# Editing a nanobody against a BolA family regulator

The target is a BolA family transcriptional regulator from Gammaproteobacteria.

Target sequence: MNSRIDIIEQILRQELNIHELIIEDEGHLHKGHKPAKEGKMHLRISIVSDDFIDSSPIQRHQIIYSLLAEFLKDELHALSLELKTIEEMGVD

Starting nanobody, numbered sequentially along the chain: QVQLVESGGGLVQAGGSLRLSCTASGYISSLHKLAWYRQAPGKERELVAAIYSSGVTIYADSVKGRFTISRDNTKNTVSLQMDSLKPEDTAVYYCNAREKRRGPEPAPSFWGQGTQVTVSS

This is the structural model for those sequences.
């Protein structure tokens, strides 16, 4: 269990109206000279949230980056996001 | 349940400033997100700024650096300070609040009636 991922989940669930949240550690997909050797995480985060209603894709990313700012600074090398509303579920 | 009342709109010359205010009343259990939207004639309503209970703020690119959203949780008030106004900012501005979700349904959302902002050149 990664305590940093647990903290990230806690922040997201506290600040967003979440219907679905999936956090995947993708560190093995970016090995090499990348920050994975420095202990930084590569995460893929999928969120279904009411907070994305009436928000552009860019604004949805801004919400997440703002909520996770401290982690982006020191703990995350890469963050891949899939951000949808309930209405958008199943439309890939 | 929640009623939102906007104030502070009006006519201002380009380069001027306005401060919009929105006060929530009624039974308020937990307001999660407070936001300002705007709609110009013939255009879709767009998000201008939002502020979360944590203090996190989000702005449309077109207003970044000119507008500042803030909230006063003791008075249940959200404000939008609008500086360096442009004719393109002319619109009806709507206050929006969204509660924290409690069940499987989407979180309740409430809208004000809107306040007109007109920026003349």
């Amino acid at each position: 269990m990664n305590s940093r991922i647990d903290i990230i989940e806690q922040i997201l669930r506290q600040e967003l109206n979440i219907h679905e949240l999936i956090i995947e550690d993708e560190g093995h997909l970016h090995k090499g000279h990348k920050p994975a050797k420095e202990g930084k995480m590569h995460l893929r985060i999928s969120i279904v949230s009411d907070d994305f209603i009436d928000s552009s894709p860019i604004q949805r990313h801004q919400i997440i980056y703002s909520l996770l700012a401290e982690f982006l600074k020191d703990e995350l090398h890469a963050l891949s996001l899939e951000l949808k509303t309930i209405e958008e579920m199943g439309v890939d | 349940q929640v009623q939102l009342v906007e104030s502070g709109g009006g006519l201002v010359q380009a380069g001027g400033s306005l401060r919009l205010s929105c006060t929530a009343s009624g039974y308020i259990s937990s307001l999660h997100k407070l936001a300002w939207y705007r709609q110009a004639p013939g255009k879709e309503r767009e998000l201008v700024a939002a502020i979360y209970s944590s203090g996190v703020t989000i702005y449309a690119d077109s207003v970044k650096g000119r507008f500042t959203i803030s909230r006063d949780n003791t008075k249940n008030t959200v404000s939008l300070q609008m500086d360096s106004l442009k004719p393109e900012d002319t619109a009806v501005y709507y206050c929006n609040a969204r509660e924290k979700r409690r069940g499987p349904e989407p979180a309740p959302s409430f809208w004000g009636q809107g306040t007109q902002v007109t920026v003349s050149s």

All structures and binding effects described here are computed predictions, not experimental measurements.

## 1. H32Y, S54F, Y59F and A107V

In CDR1, H32 rests against target E15, L16 and N17, hydrogen bonding to D51 and the E15 backbone. In CDR2, S54 bonds to target E15 and Y59 grazes Q62, while the backbone of CDR3's A107 bonds to target D50.

The mutant ranks worse, and the starting design remains the baseline. It cannot be placed reliably on the target, so contacts cannot identify the edit responsible.

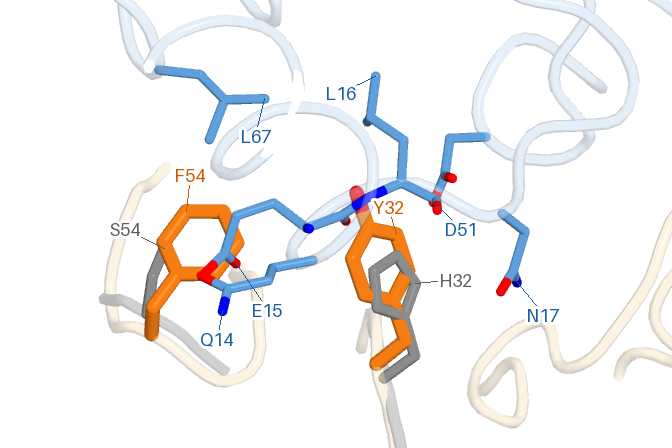
H32Y and S54F overlaid on the baseline pose near target E15, N17, D51 and L67, with old side chains gray, new ones orange and target residues blue. Here and below, any dashes link polar atoms that lie close in one sampled model; the discussion ignores those that don't recur across predictions.

## 2. H32L

H32L alone replaces the polar ring bonded to target E15 and D51 with a hydrophobic side chain.

The edit is predicted to be harmless, but is not kept. Leucine leans on target L16, and the bonds from binder positions 32 and 33 disappear. New bonds from binder S53 and the S54 backbone to target E15 may compensate.

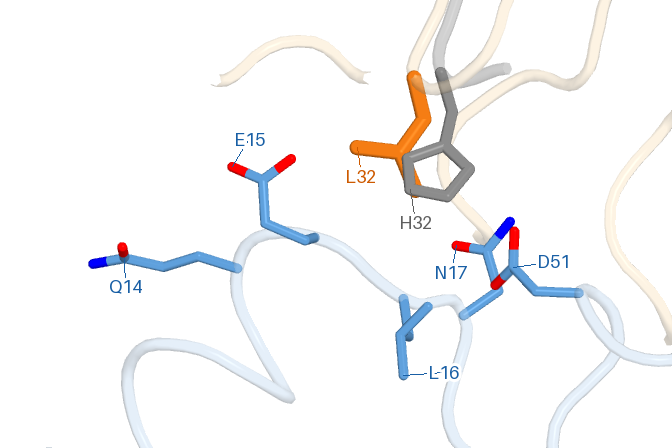
H32L beside target E15, L16, N17 and D51.

## 3. V56I

V56 in CDR2 sits against L67 on a target helix, and V56I adds one carbon.

The mutant ranks about the same, leaving the baseline unchanged. Isoleucine retains target L67 and also reaches E15, suggesting room for a larger hydrophobic residue but little reward for it.

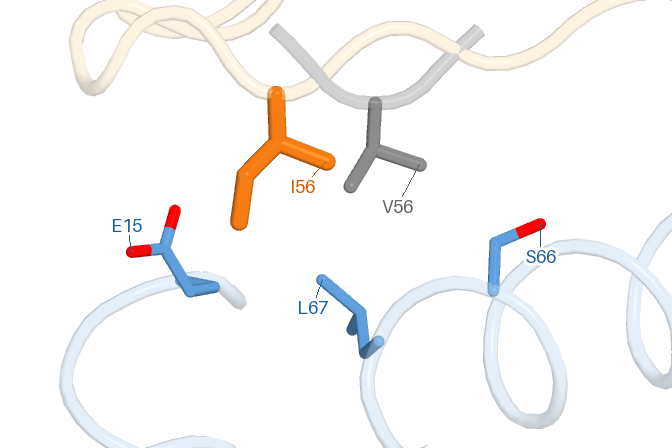
V56I beside target E15, S66 and L67.

## 4. R98K

R98 in CDR3 lies against target D50 and I53. R98K keeps the positive charge but removes the flat guanidinium group.

This is computed to be unfavorable and is dropped. No dependable pose emerges, so the cause is unclear, though charge alone seems insufficient in this background.

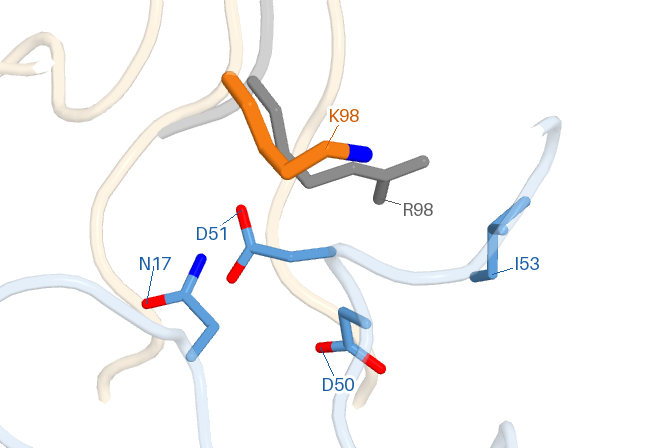
R98K near target N17, D50, D51 and I53.

## 5. Y59S

Y59S removes a CDR2 aromatic ring that only brushes target Q62.

The predicted effect is neutral, and the baseline stays. Serine makes the same glancing contact, so the ring probably contributes little to the interface.

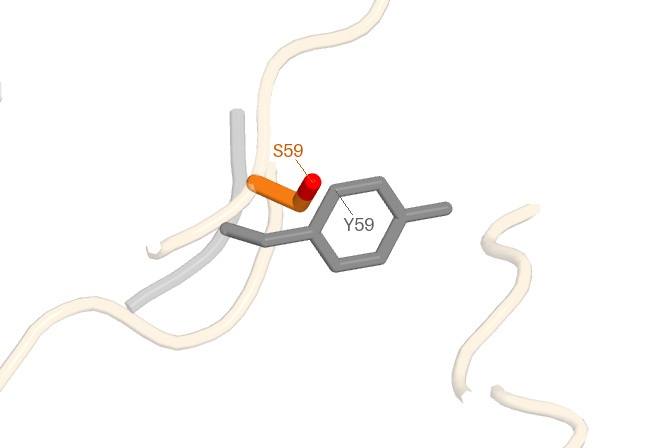
Y59S, with no target residue near enough to draw.

## 6. S54I, Y59T, E105M and A107S

Binder S54 hydrogen bonds to target E15, and the A107 backbone to target D50. Binder Y59 skims target Q62, as E105 does target H19 and D50.

The mutant ranks level with the baseline and is set aside. I54 meets target E15 and L67, the T59 backbone bonds to target Q59, and S107 adds bonds to target N17 and D50. M105 finds no lasting partner. Losses elsewhere, including binder V56 against target L67, may cancel the gains.

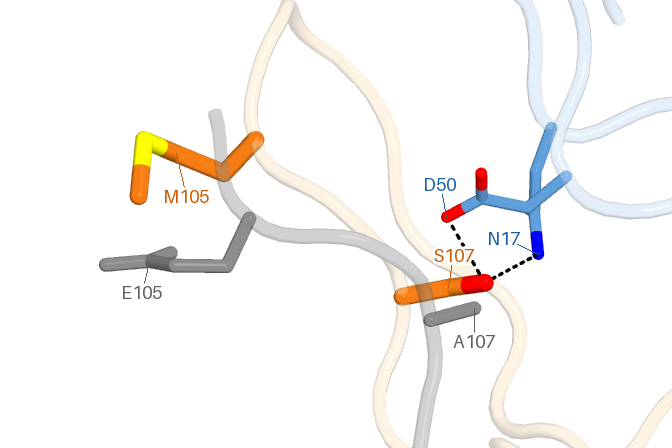
A107S and E105M with target N17 and D50.

## 7. K100R and P104R

In CDR3, K100 hydrogen bonds to the target backbone at R13, Q14 and L16, where a helix ends. P104 lightly touches target H19.

The pair is computed to be harmless and is not adopted. R100 bonds to the target backbone at Q14 and L16, while R104 stays peripheral. Exposed carbonyls at a helix end suit positive hydrogen bond donors, which may explain why either lysine or arginine serves.

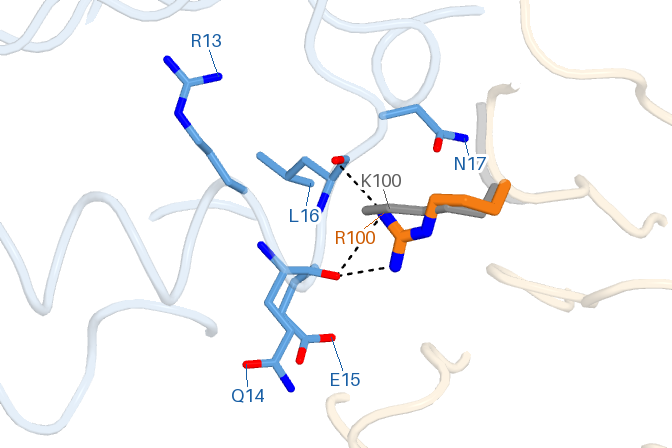
K100R beside target R13 through N17.

## 8. R101P

R101P puts proline into CDR3. The original arginine lies along target N17 and H19, bonds to the I18 backbone, and uses its own backbone to bond to N17.

The edit is predicted to destabilize the complex and is rejected. Its pose is uncertain, but proline lacks a backbone NH and restricts loop shape, either of which could disturb the pairing with target N17.

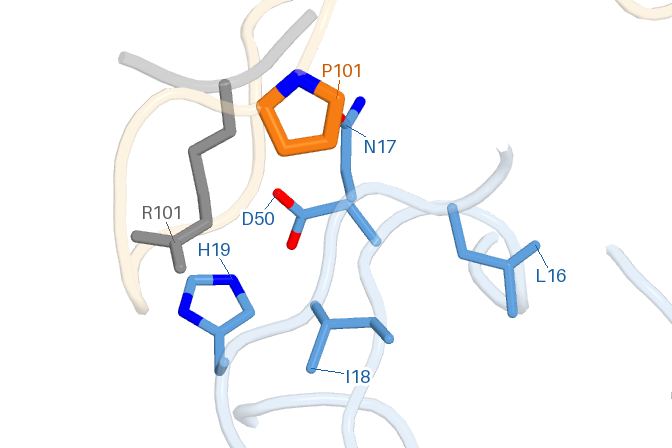
R101P overlaid on the baseline pose near target N17, I18 and H19.

## 9. Y59F

Y59F removes just the hydroxyl from the binder tyrosine that grazes target Q62.

The ranking hardly moves, so the baseline holds. Phenylalanine keeps the faint contact, although binder K33 loses its bond to the target D51 backbone. The hydroxyl appears as dispensable as the ring.

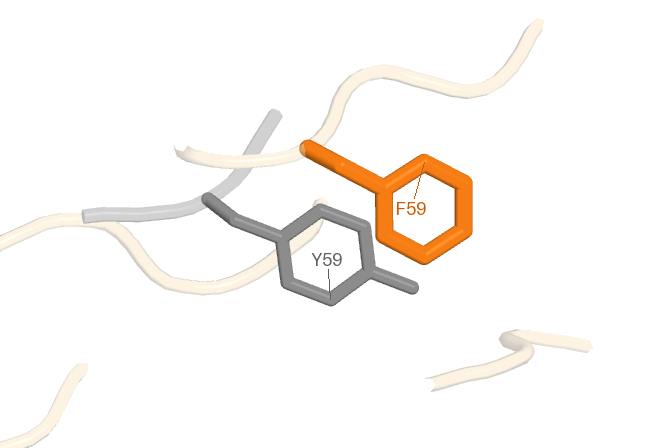
Y59F, with no target residue within drawing range.

## 10. V56I, Y59F, R98K and R101S

In CDR2, V56 contacts target L67 and Y59 brushes target Q62. In CDR3, R98 meets target D50 and I53, while R101 engages target N17 through H19.

Together the edits are computed to be neutral, and none is kept. I56 covers target S66 and L67, the F59 backbone bonds to target Q59, and K98 bonds to the target D50 backbone. S101 preserves its backbone bond to target N17, suggesting that the main chain matters most there. R98K, unfavorable alone, is tolerated in this company.

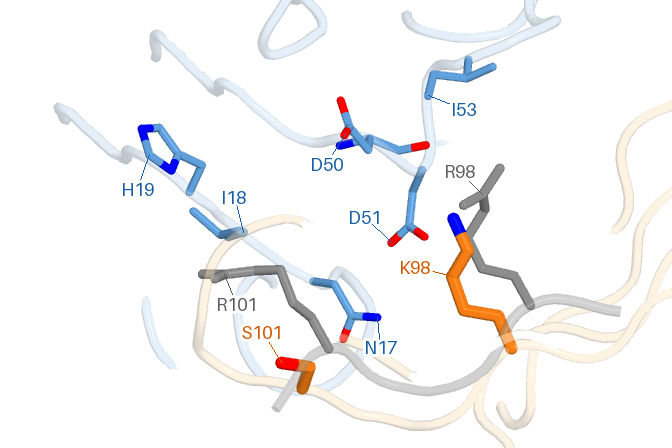
R101S and R98K near target N17, H19, D50 and I53.

## 11. Y52L and S53R

Both CDR2 residues make only marginal contact: Y52 with target E15, L16, D51 and I63, and S53 with target E15.

The mutant ranks better and becomes the baseline. L52 remains loosely engaged, and R53 has no steady partner. Elsewhere, framework Y37 gains a hydrogen bond to target D54 and binder V56 reaches target S66, while framework L47 leaves target Q59. The interface may settle differently, but neither edit can take sole credit.

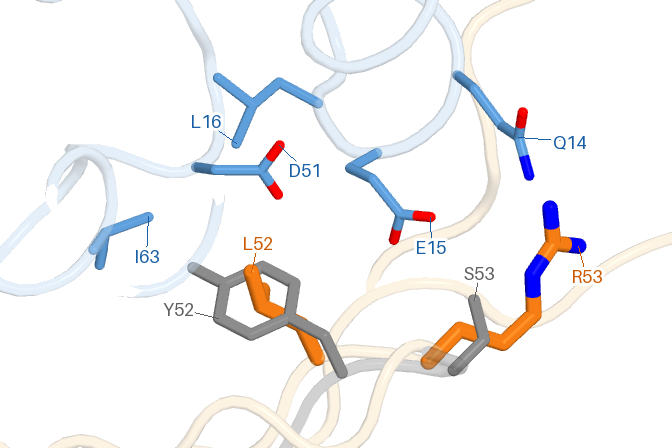
Y52L and S53R near target E15, L16, D51 and I63.

## 12. I58P and R98Q

Binder I58 rests on the target helix at Q59 and I63. R98 now only skims target N17, D50 and I53.

The pair is inferior by the score and is discarded. P58 retains target I63 but loses Q59, while Q98 bonds to target N17. Reduced helix coverage, a constrained backbone or the lost positive charge could each contribute.

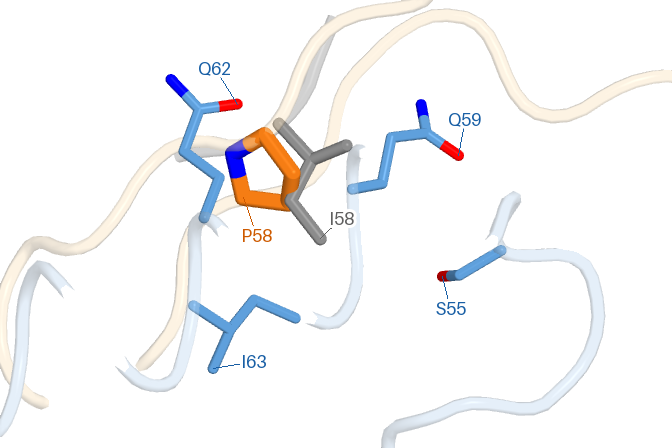
I58P beside target S55, Q59, Q62 and I63.

## 13. R102Q

R102Q neutralizes a CDR3 residue with no persistent target contact.

The edit is predicted to be helpful and is carried forward. Glutamine also lacks a steady partner, but the binder's P104 backbone now bonds to target H19, and P106 meets target I86. The benefit may be indirect, arising from how the loop sits.

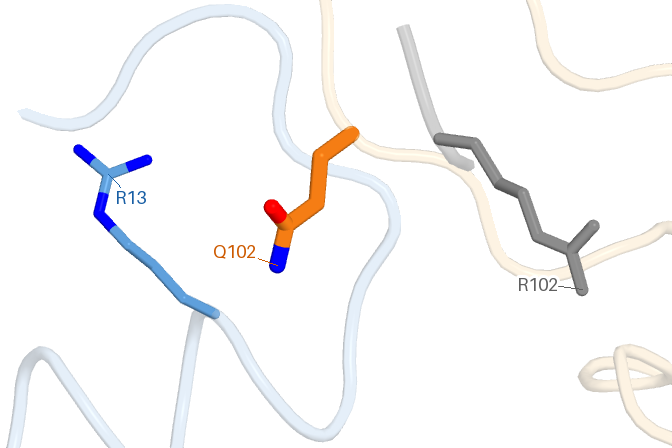
R102Q near target R13, with the preceding binder overlaid on the mutant's pose.

## 14. V56I, I58L, K100R and P106V

Binder V56 and I58 together cover target Q59, I63, S66 and L67. K100 bonds to the target backbone at R13 and L16, and P106 touches target I86.

This combination is predicted to stabilize the complex and becomes the baseline. I56 and L58 keep the same partners, R100 adds a bond to the target Q14 backbone, and V106 extends to target D50. Binder Q102 also bonds to the target R13 backbone. A closer overall fit is plausible, though no single edit is isolated.

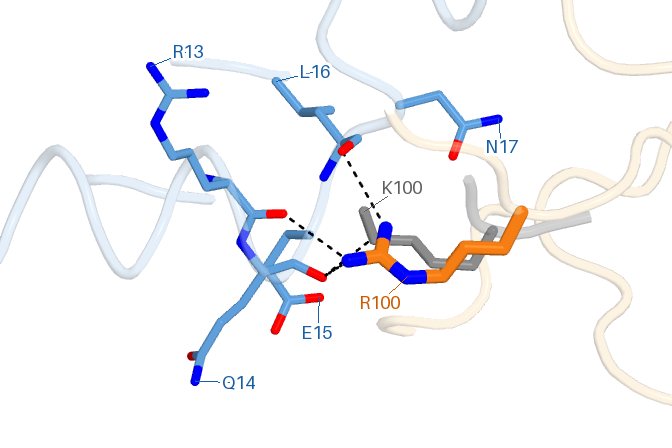
K100R with target R13, Q14, E15, L16 and N17.

## 15. H32D

Binder H32 now contacts target N17 and hydrogen bonds to target D51. H32D introduces a short, negatively charged side chain.

The edit is computed to be favorable and joins the baseline. Aspartate nestles against target N17 and hydrogen bonds to it, despite lying near the like charge of target D51. A compact acceptor may suit the asparagine amide well enough to outweigh that repulsion.

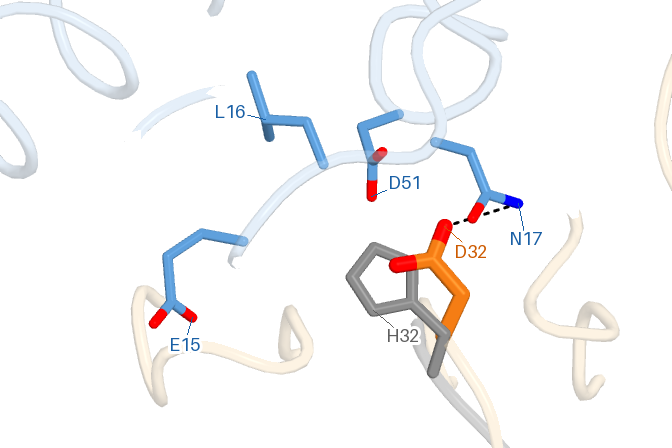
H32D beside target E15, L16, N17 and D51.

## 16. L58Q, G103A, V106H and A107N

Binder L58 sits against target Q59 and I63, and V106 against target I86. The backbones of G103 and A107 bond to target H19 and D50, respectively.

The mutant ranks far worse and is dropped. Q58 bonds to target S55 and Q59, H106 to target D50, and N107 to target N17. However, binder positions 99, 101, 103 and 107 lose their backbone bonds. The new side chain bonds seem a poor exchange for that close CDR3 fit.

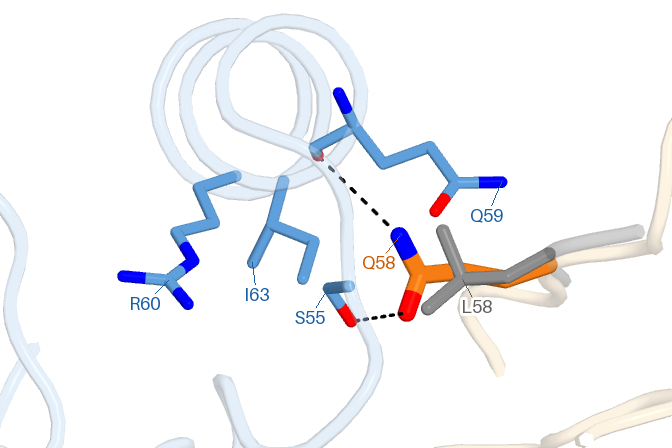
L58Q beside target S55, Q59, R60 and I63.

## 17. D32R and Q102M

D32R reverses the charge of the binder residue bonded to target N17. Q102M replaces a glutamine that grazes target R13, L16 and I18.

The pair is predicted to be very harmful, so the baseline stands. R32 still bonds to target N17 and reaches the Q14 and E15 backbone, while M102 has no stable contact and binder G103 loses target H19. The contacts do not readily explain so large a drop, and either edit could be responsible.

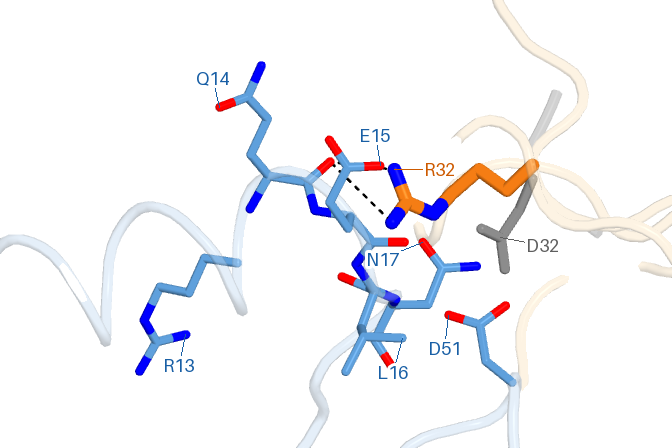
D32R near target Q14, E15, L16, N17 and D51.

## 18. E105F

E105F swaps an acid for an aromatic ring at a CDR3 position that skirts target H19, D50 and I86.

The change is predicted to be harmless but is not retained. Phenylalanine touches the same residues just as lightly, suggesting that this position is too peripheral to matter much.

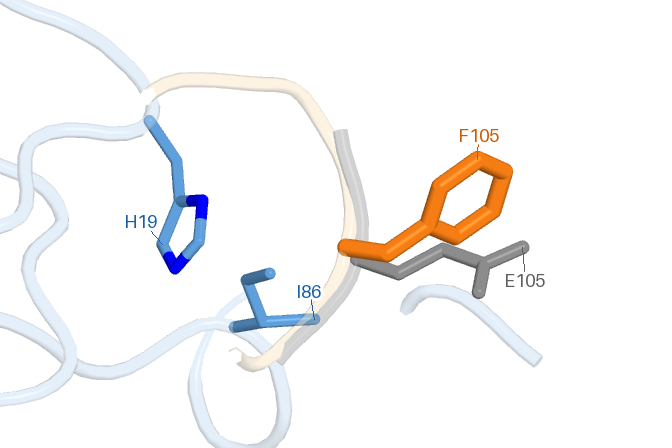
E105F near target H19 and I86.

## 19. K33Y, L52R, R100F and A107E

Binder K33 bonds to the target backbone at D51 and I53, and R100 does so at Q14. L52 rests against target I63, while the A107 backbone bonds to target D50.

The mutant is far inferior by the score and is rejected. Without a trustworthy pose, the reasons are conjecture: it removes positive hydrogen bond donors, places a charge by hydrophobic target I63, and brings an acid near target D50.

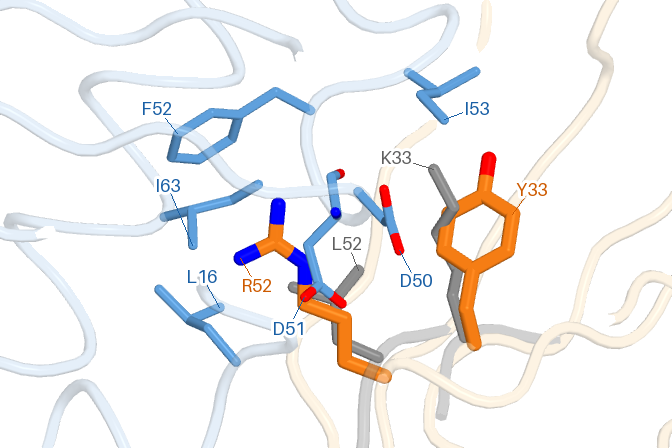
L52R and K33Y overlaid on the baseline pose near target D51, I53 and I63.

## What this target wants from a binder

The best design is mutant 15, which ranks far better than the start and carries H32D, Y52L, S53R, V56I, I58L, K100R, R102Q and P106V. Its interface is predicted with confidence.

Final sequence: QVQLVESGGGLVQAGGSLRLSCTASGYISSLDKLAWYRQAPGKERELVAAILRSGITLYADSVKGRFTISRDNTKNTVSLQMDSLKPEDTAVYYCNARERRQGPEVAPSFWGQGTQVTVSS

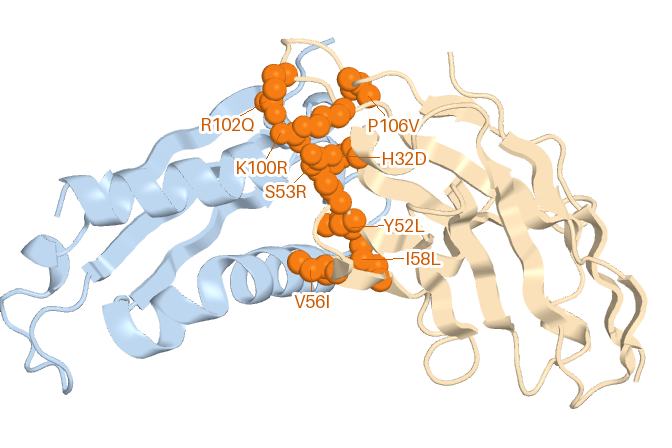
The final complex, with the target pale blue, the binder pale orange and side chains that differ from the start as orange spheres.

The predictions favor a CDR3 that grips through its backbone, with binder positions 99 and 101 bonding to target N17, 103 to target H19, and 107 to target D50. Lysine or arginine at binder position 100 suits the helix end around target Q14, and glutamine is preferred to arginine at 102.

They also favor aliphatic side chains at binder positions 52, 56 and 58, against the target helix bearing I63 and L67, and accommodate valine at 106 against target I86. Polar contacts complete the modelled interface: a short aspartate at binder position 32 for target N17, lysine at 33 for the target backbone at D51 and I53, and tyrosine at 37 for target D54. Binder positions 59 and 105 appear tolerant.

The predictions argue against proline at binder position 101 and make arginine the safer choice at 98. Combined edits give less certain warnings against proline or glutamine at 58, tyrosine or arginine at 32, replacing the positive residues at 33 and 100 with aromatics, and any change that pulls the CDR3 backbone away from the target.